The target is 3-oxoacyl-ACP synthase from Bacteroidota.

Target sequence: MSAITRYCRIYNRTLYNQGKPVFTQTEGTLDDFLDAALQAMSIPYPKFYKMDRASKLGFLGAEMLVKDAPLLPRYAPEQVALVLANAHASLDTDIRYYESTKTLASPALFVYTLANIVAGEICIRQGIKGENAFFVTPAFDPVLLHTYVELVMATDKTQACLAGWVDVLGEQHDVFLYLLEKQQPAGTPEHTAEQLRKLYQ

Starting minibinder: GIRMRLGPMMARYGNYKIVARAQKDDGEYELNVAVLNEDDFDLLAFEEVQLDVDDDDDEVEVDLSFQLGDDTLDVPIYIDLNN

Every structure and outcome here comes from computation, and none has been measured in an experiment.

## Round 1: Asn32His

The binder's Asn32 lies in strand 4, with no contacts to assign because the starting design has no reliable pose. Does Asn32His leave it binding better or worse?

Prediction: Far better, and this becomes the working design. His32 hydrogen-bonds to the target's Tyr97 and packs against both Tyr97 and Phe110. A flat ring with polar nitrogens probably suits these aromatic neighbours better than a small amide does.

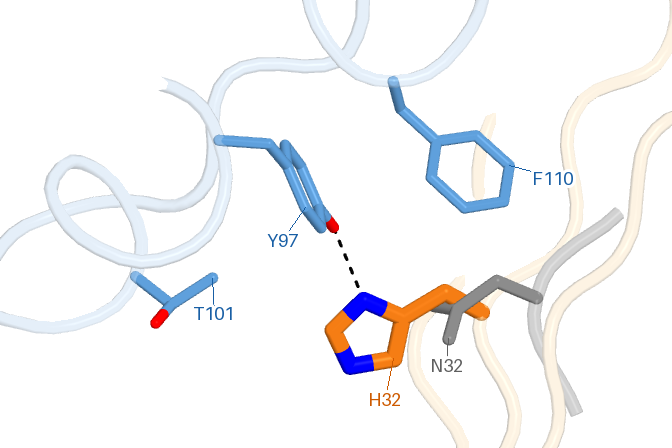
Asn32His beside the target's Tyr97, Thr101 and Phe110, with the old side chain gray, the new one orange and target residues blue. Each close-up shows one of several predicted models, with close polar atoms joined by dashes; a bond that most other predictions lack is treated as absent in the text.

## Round 2: Phe41Asp

Phe41, in a binder loop, rests against the target's helical Ile117, Gly120, Glu121 and Ile124. Does the Phe41Asp variant bind less well than the working design?

Prediction: Yes, far less well, and the model no longer places the binder with confidence. Aspartate probably leaves this largely nonpolar patch uncovered while bringing a negative charge close to Glu121.

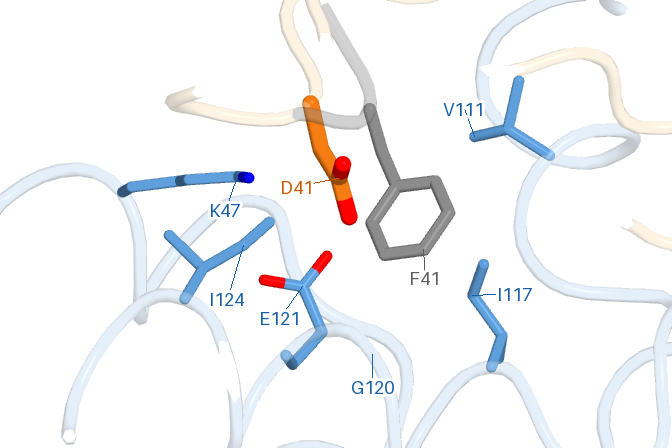
Phe41Asp with the target's Ile117, Gly120, Glu121 and Ile124 among the residues drawn.

## Round 3: Leu43Met

In the same loop, Leu43 leans on the target's Pro107. May I ask whether Leu43Met reduces the binder's hold?

Prediction: Yes, the hold is greatly reduced, and no dependable pose remains. Both side chains are hydrophobic, so shape may be the issue: long, flexible methionine could fit against the proline less well than a compact, branched residue.

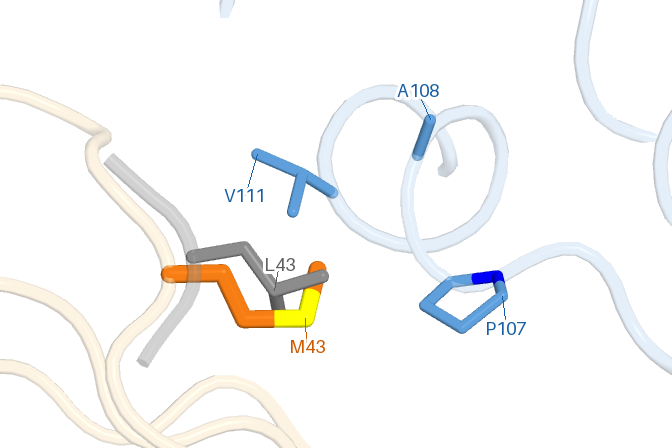
Leu43Met near the target's Pro107, Ala108 and Val111.

## Round 4: Arg21Leu and His32Arg

The binder's Arg21, in strand 3, forms a salt bridge with the target's Asp94, packs on Phe110 and hydrogen-bonds to the Thr113 backbone. His32 engages the target's Tyr97 and Phe110. Would you expect Arg21Leu with His32Arg to loosen the hold?

Prediction: Yes, it loosens sharply, leaving the pose uncertain. Leucine cannot make arginine's polar contacts, and position 32 loses its ring. Either could be responsible, and this round cannot separate them.

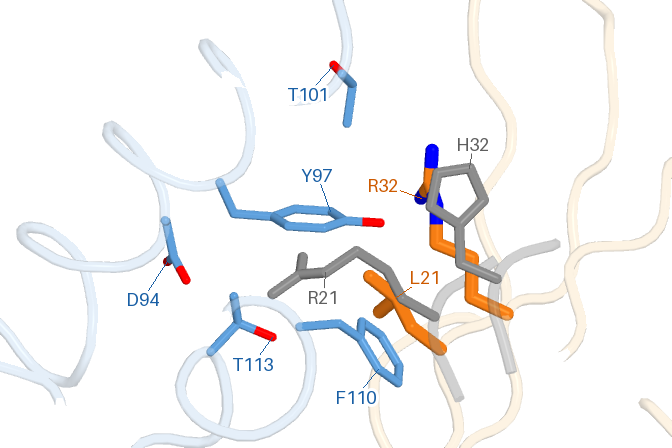
Arg21Leu and His32Arg with the target's Asp94, Tyr97, Thr101, Phe110 and Thr113.

## Round 5: Met9Arg and Phe46Tyr

The binder's Met9, in strand 2, grazes the target's Leu114, while Phe46, in strand 5, covers the target's Ala105, Pro107 and Phe110. We need a binder at least as good as the working design. Does Met9Arg with Phe46Tyr clear that bar?

Prediction: No, it falls far short and finds no convincing pose. Tyrosine's hydroxyl may be unwelcome on a nonpolar surface, or the new charge at position 9 may interfere. Neither can be singled out.

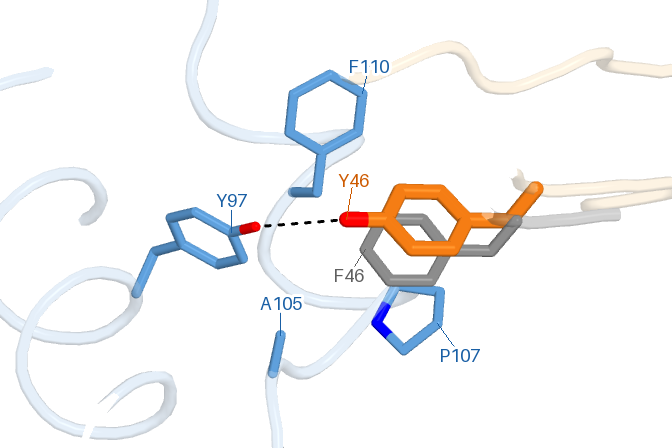
Phe46Tyr near the target's Tyr97, Ala105, Pro107 and Phe110.

## Round 6: Ala34Pro

The binder's Ala34, in strand 4, sits against the target's Phe110. Is binding lower or higher after Ala34Pro?

Prediction: Much lower, with no trustworthy placement on the target. Proline lacks a backbone NH and adds a rigid ring, so it may distort the strand or crowd Phe110.

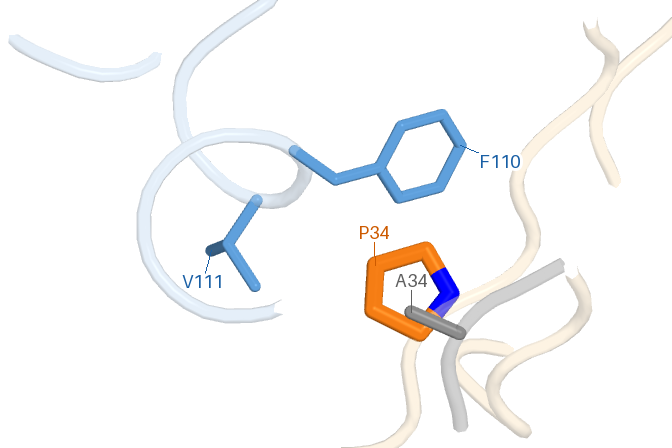
Ala34Pro, laid onto the earlier design's pose, beside the target's Phe110 and Val111.

## Round 7: Asp40Arg

The binder's loop residue Asp40 makes a salt bridge with the target's Lys47. Tell me whether Asp40Arg leaves binding better or worse.

Prediction: Worse, so Asp40 stays. The variant has a backbone hydrogen bond to Lys47, but the salt bridge is gone. Trading opposite charges for like charges is the likely cost.

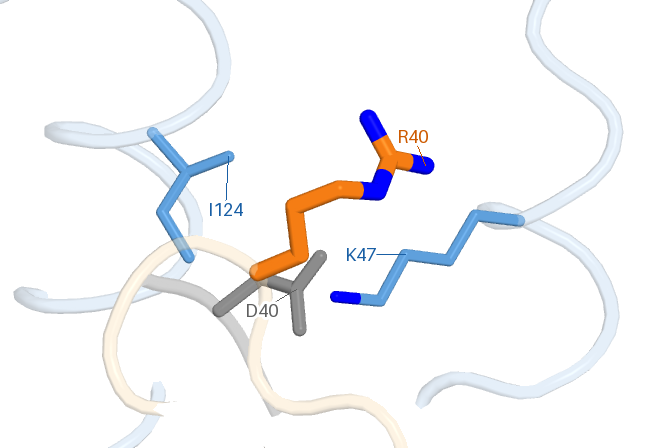
Asp40Arg near the target's Lys47 and Ile124.

## Round 8: His32Arg

The binder's His32 hydrogen-bonds to the target's Tyr97 and packs on Tyr97 and Phe110. Does a variant with His32Arg alone bind less well?

Prediction: Yes, less well. Arg32 keeps the hydrogen bond and the Phe110 contact but no longer packs on Tyr97, and the binder's Phe46 loses touch with the target's Ala105. Histidine's ring therefore seems to matter beyond its hydrogen bond. The drop is milder than in round 4, suggesting that Arg21Leu added to the loss there.

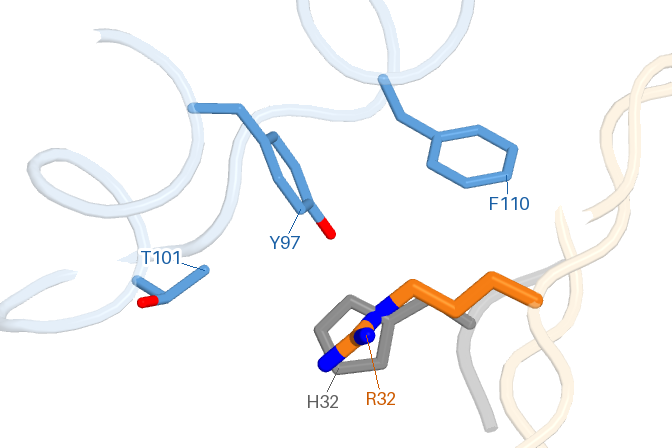
His32Arg beside the target's Tyr97, Thr101 and Phe110.

## Round 9: Gln23Met and Leu43Val

The binder's Gln23, in strand 3, has no lasting contact with the target, while Leu43 rests on the target's Pro107. Do Gln23Met and Leu43Val together reduce the hold?

Prediction: No, the hold becomes firmer, and both replacements enter the working design. Met23 makes no stable contact either, and Val43 still meets Pro107. Elsewhere, the binder's Phe41 gains the target's Val111 and its Asp42 forms a salt bridge with the target's Lys50, though its Met10 leaves the target's Ile117. Compact valine may let the loop settle closer, but the credit cannot be assigned to either replacement.

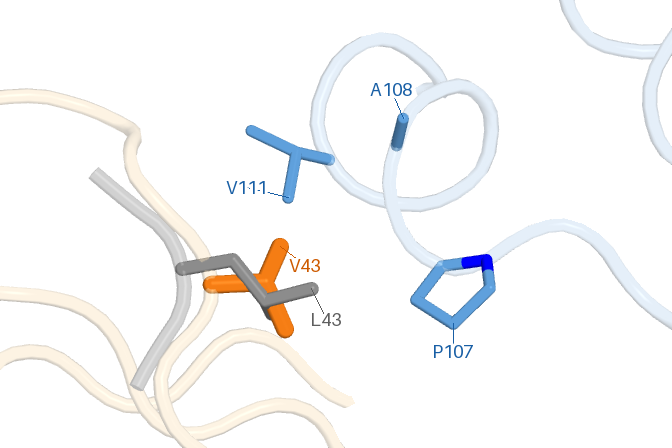
Leu43Val near the target's Pro107, Ala108 and Val111.

## Round 10: Val33Phe

The binder's Val33, in strand 4, only brushes the target's Phe110. Would you expect Val33Phe to loosen the hold?

Prediction: No, the hold is about the same, and Val33 stays. Phe33 also just brushes Phe110, while the binder's Met10 regains the target's Ile117 without evident benefit. Strand side chains alternate faces, so this one probably points away from the surface that His32 and Ala34 meet.

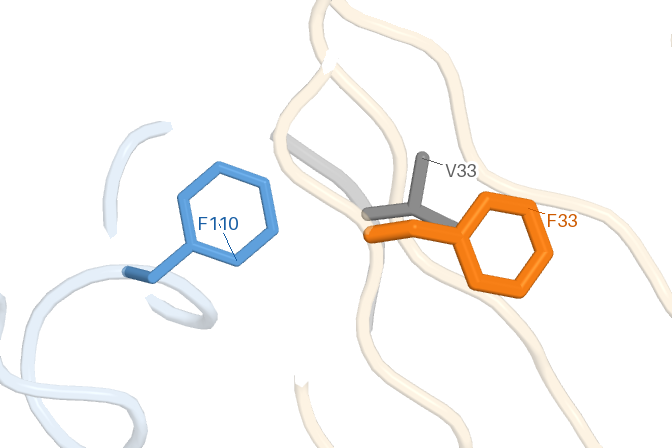
Val33Phe with the target's Phe110.

## Round 11: Met10Ala and Leu36Ile

The binder's Met10, in strand 2, packs against the target's Leu114, and Leu36, in strand 4, against the target's Val111. Is the variant with Met10Ala and Leu36Ile at least as good as the working design?

Prediction: Yes, it roughly matches it, though neither replacement is kept. Ala10 hardly reaches Leu114, while Ile36 preserves the Val111 contact. Methionine's packing seems dispensable, unless the two changes offset each other.

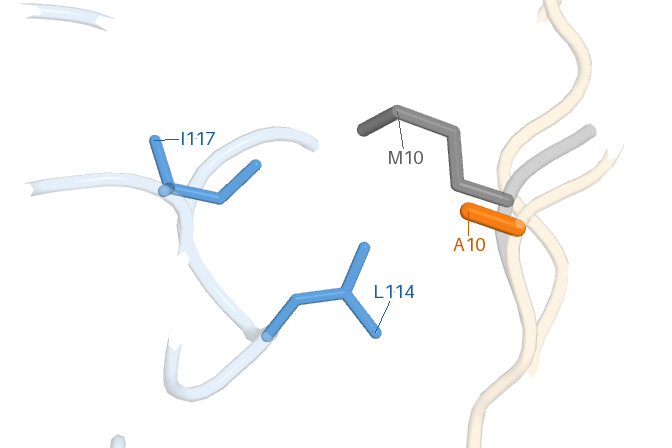
Met10Ala near the target's Leu114 and Ile117.

## Round 12: Ala34Ile

We return to the binder's Ala34, whose methyl group lies against the target's Phe110. Is binding lower or higher after Ala34Ile?

Prediction: Far lower, and the pose becomes unreliable. Isoleucine is comfortable in strands, so the likelier problem is bulk. Taken with the proline result, this suggests room for only a very small side chain.

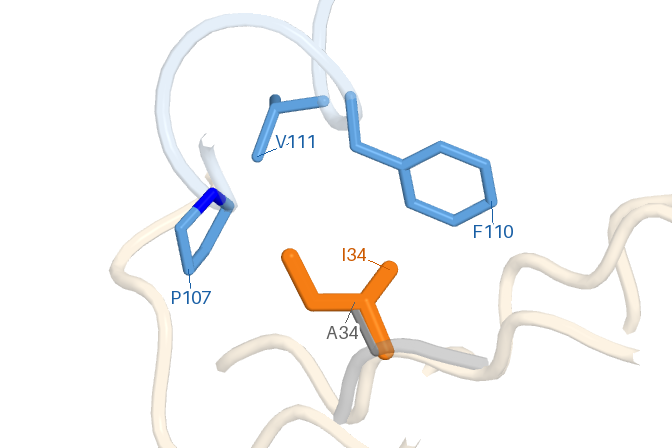
Ala34Ile near the target's Pro107, Phe110 and Val111.

## Round 13: Val19Gln

The binder's Val19, in strand 3, packs on the target's Phe110. Does Val19Gln leave binding better or worse?

Prediction: Better, and Gln19 joins the working design. It hydrogen-bonds to the backbone of the target's Phe110 and Val111 and packs against both, as well as Leu114. Its longer reach and amide tip probably let it use backbone groups that valine cannot.

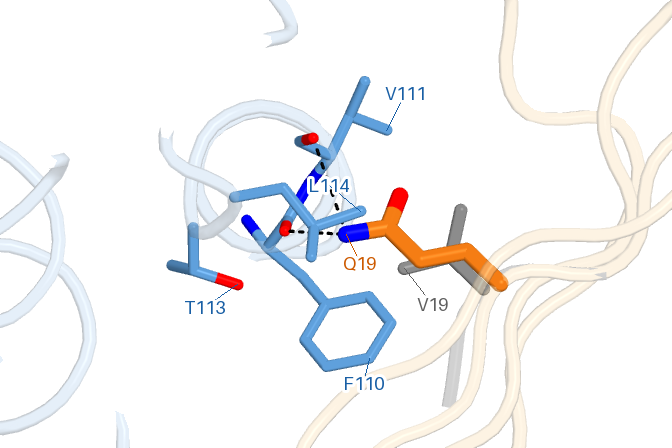
Val19Gln with the target's Phe110, Val111, Thr113 and Leu114.

## Round 14: Met9Tyr

The binder's Met9 makes only glancing contact with the target's Leu114. Does the Met9Tyr variant bind less well?

Prediction: No, about as well, and Met9 is retained. Tyr9 has no persistent contact with the target, so this position appears peripheral. That casts some suspicion on Phe46Tyr in round 5, although arginine at position 9 could behave differently from tyrosine.

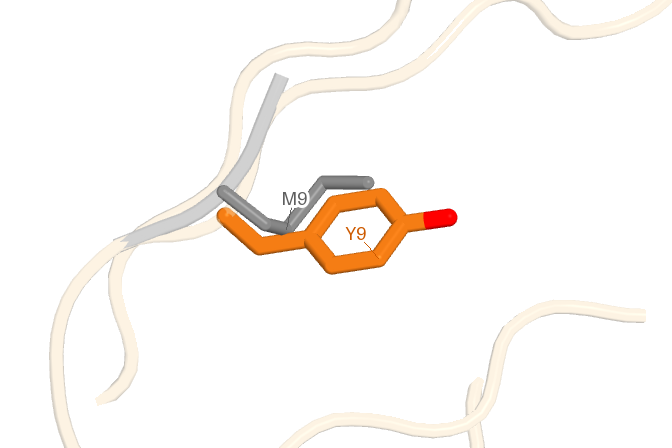
Met9Tyr, with no target residue close enough to be drawn.

## Round 15: Val33Ile

The binder's Val33 still just skims the target's Phe110. Might Val33Ile reduce the hold?

Prediction: No, the hold is essentially unaffected, and the working design stands. Ile33 touches Phe110 as lightly as valine and phenylalanine do, again suggesting that extra hydrophobic bulk here misses the interface.

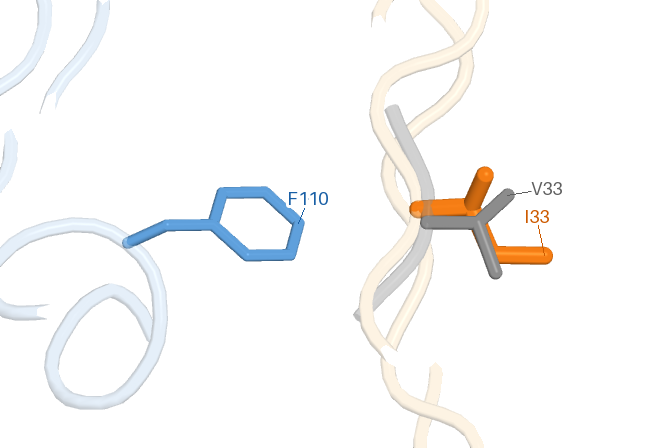
Val33Ile with the target's Phe110.

## Round 16: Gln19Leu

The binder's Gln19 hydrogen-bonds to the backbone of the target's Phe110 and Val111 and packs on both and on Leu114. Would you expect Gln19Leu to loosen the hold?

Prediction: Yes, it loosens, so Gln19 remains. Leu19 packs against the same residues but cannot make the hydrogen bonds. Glutamine's advantage thus seems to come from its amide, beyond reach alone.

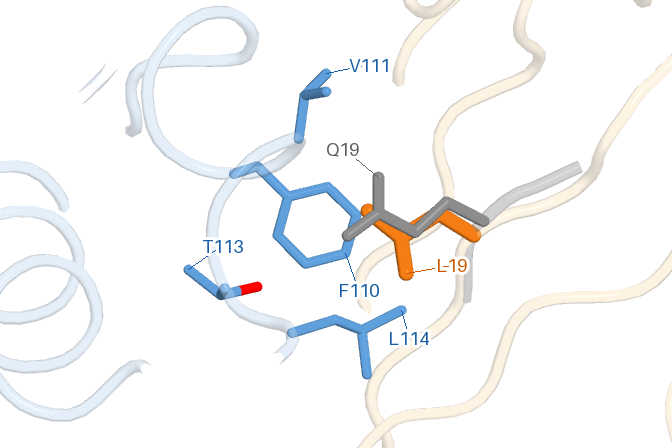
Gln19Leu with the target's Phe110, Val111, Thr113 and Leu114.

## What the target wants

The best design carries Val19Gln, Gln23Met, Asn32His and Leu43Val. It has a confidently modelled interface and is predicted to bind far better than the start.

Final sequence: GIRMRLGPMMARYGNYKIQARAMKDDGEYELHVAVLNEDDFDVLAFEEVQLDVDDDDDEVEVDLSFQLGDDTLDVPIYIDLNN

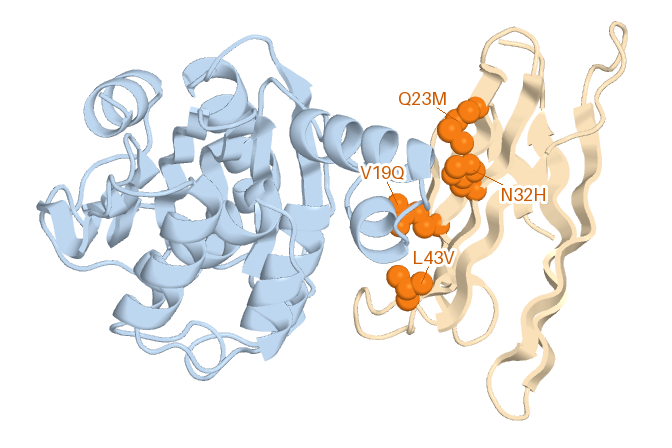
The final complex, with the target pale blue, the binder pale orange and the side chains that differ from the start as orange spheres.

The predictions favor surrounding the target's Phe110 with side chains of suitable size and polarity. On the binder, that means histidine at 32 to pack and hydrogen-bond with the target's Tyr97, glutamine at 19 and arginine at 21 to bond to the target's backbone, and a small alanine at 34. Phenylalanine at 46 covers the target's Ala105, Pro107 and Phe110, though it is never varied alone.

In the binder's loop, they favor a large nonpolar ring at 41 against the target's Ile117 to Ile124 stretch, an acid at 40 facing Lys47, and a compact, branched residue at 43 on Pro107. Binder positions 9 and 33 look tolerant of the uncharged replacements tried.

The predictions argue against proline or bulk at 34, a negative charge at 41, a positive one at 40, methionine at 43, arginine at 32, and purely hydrophobic side chains where 19 and 21 make hydrogen bonds.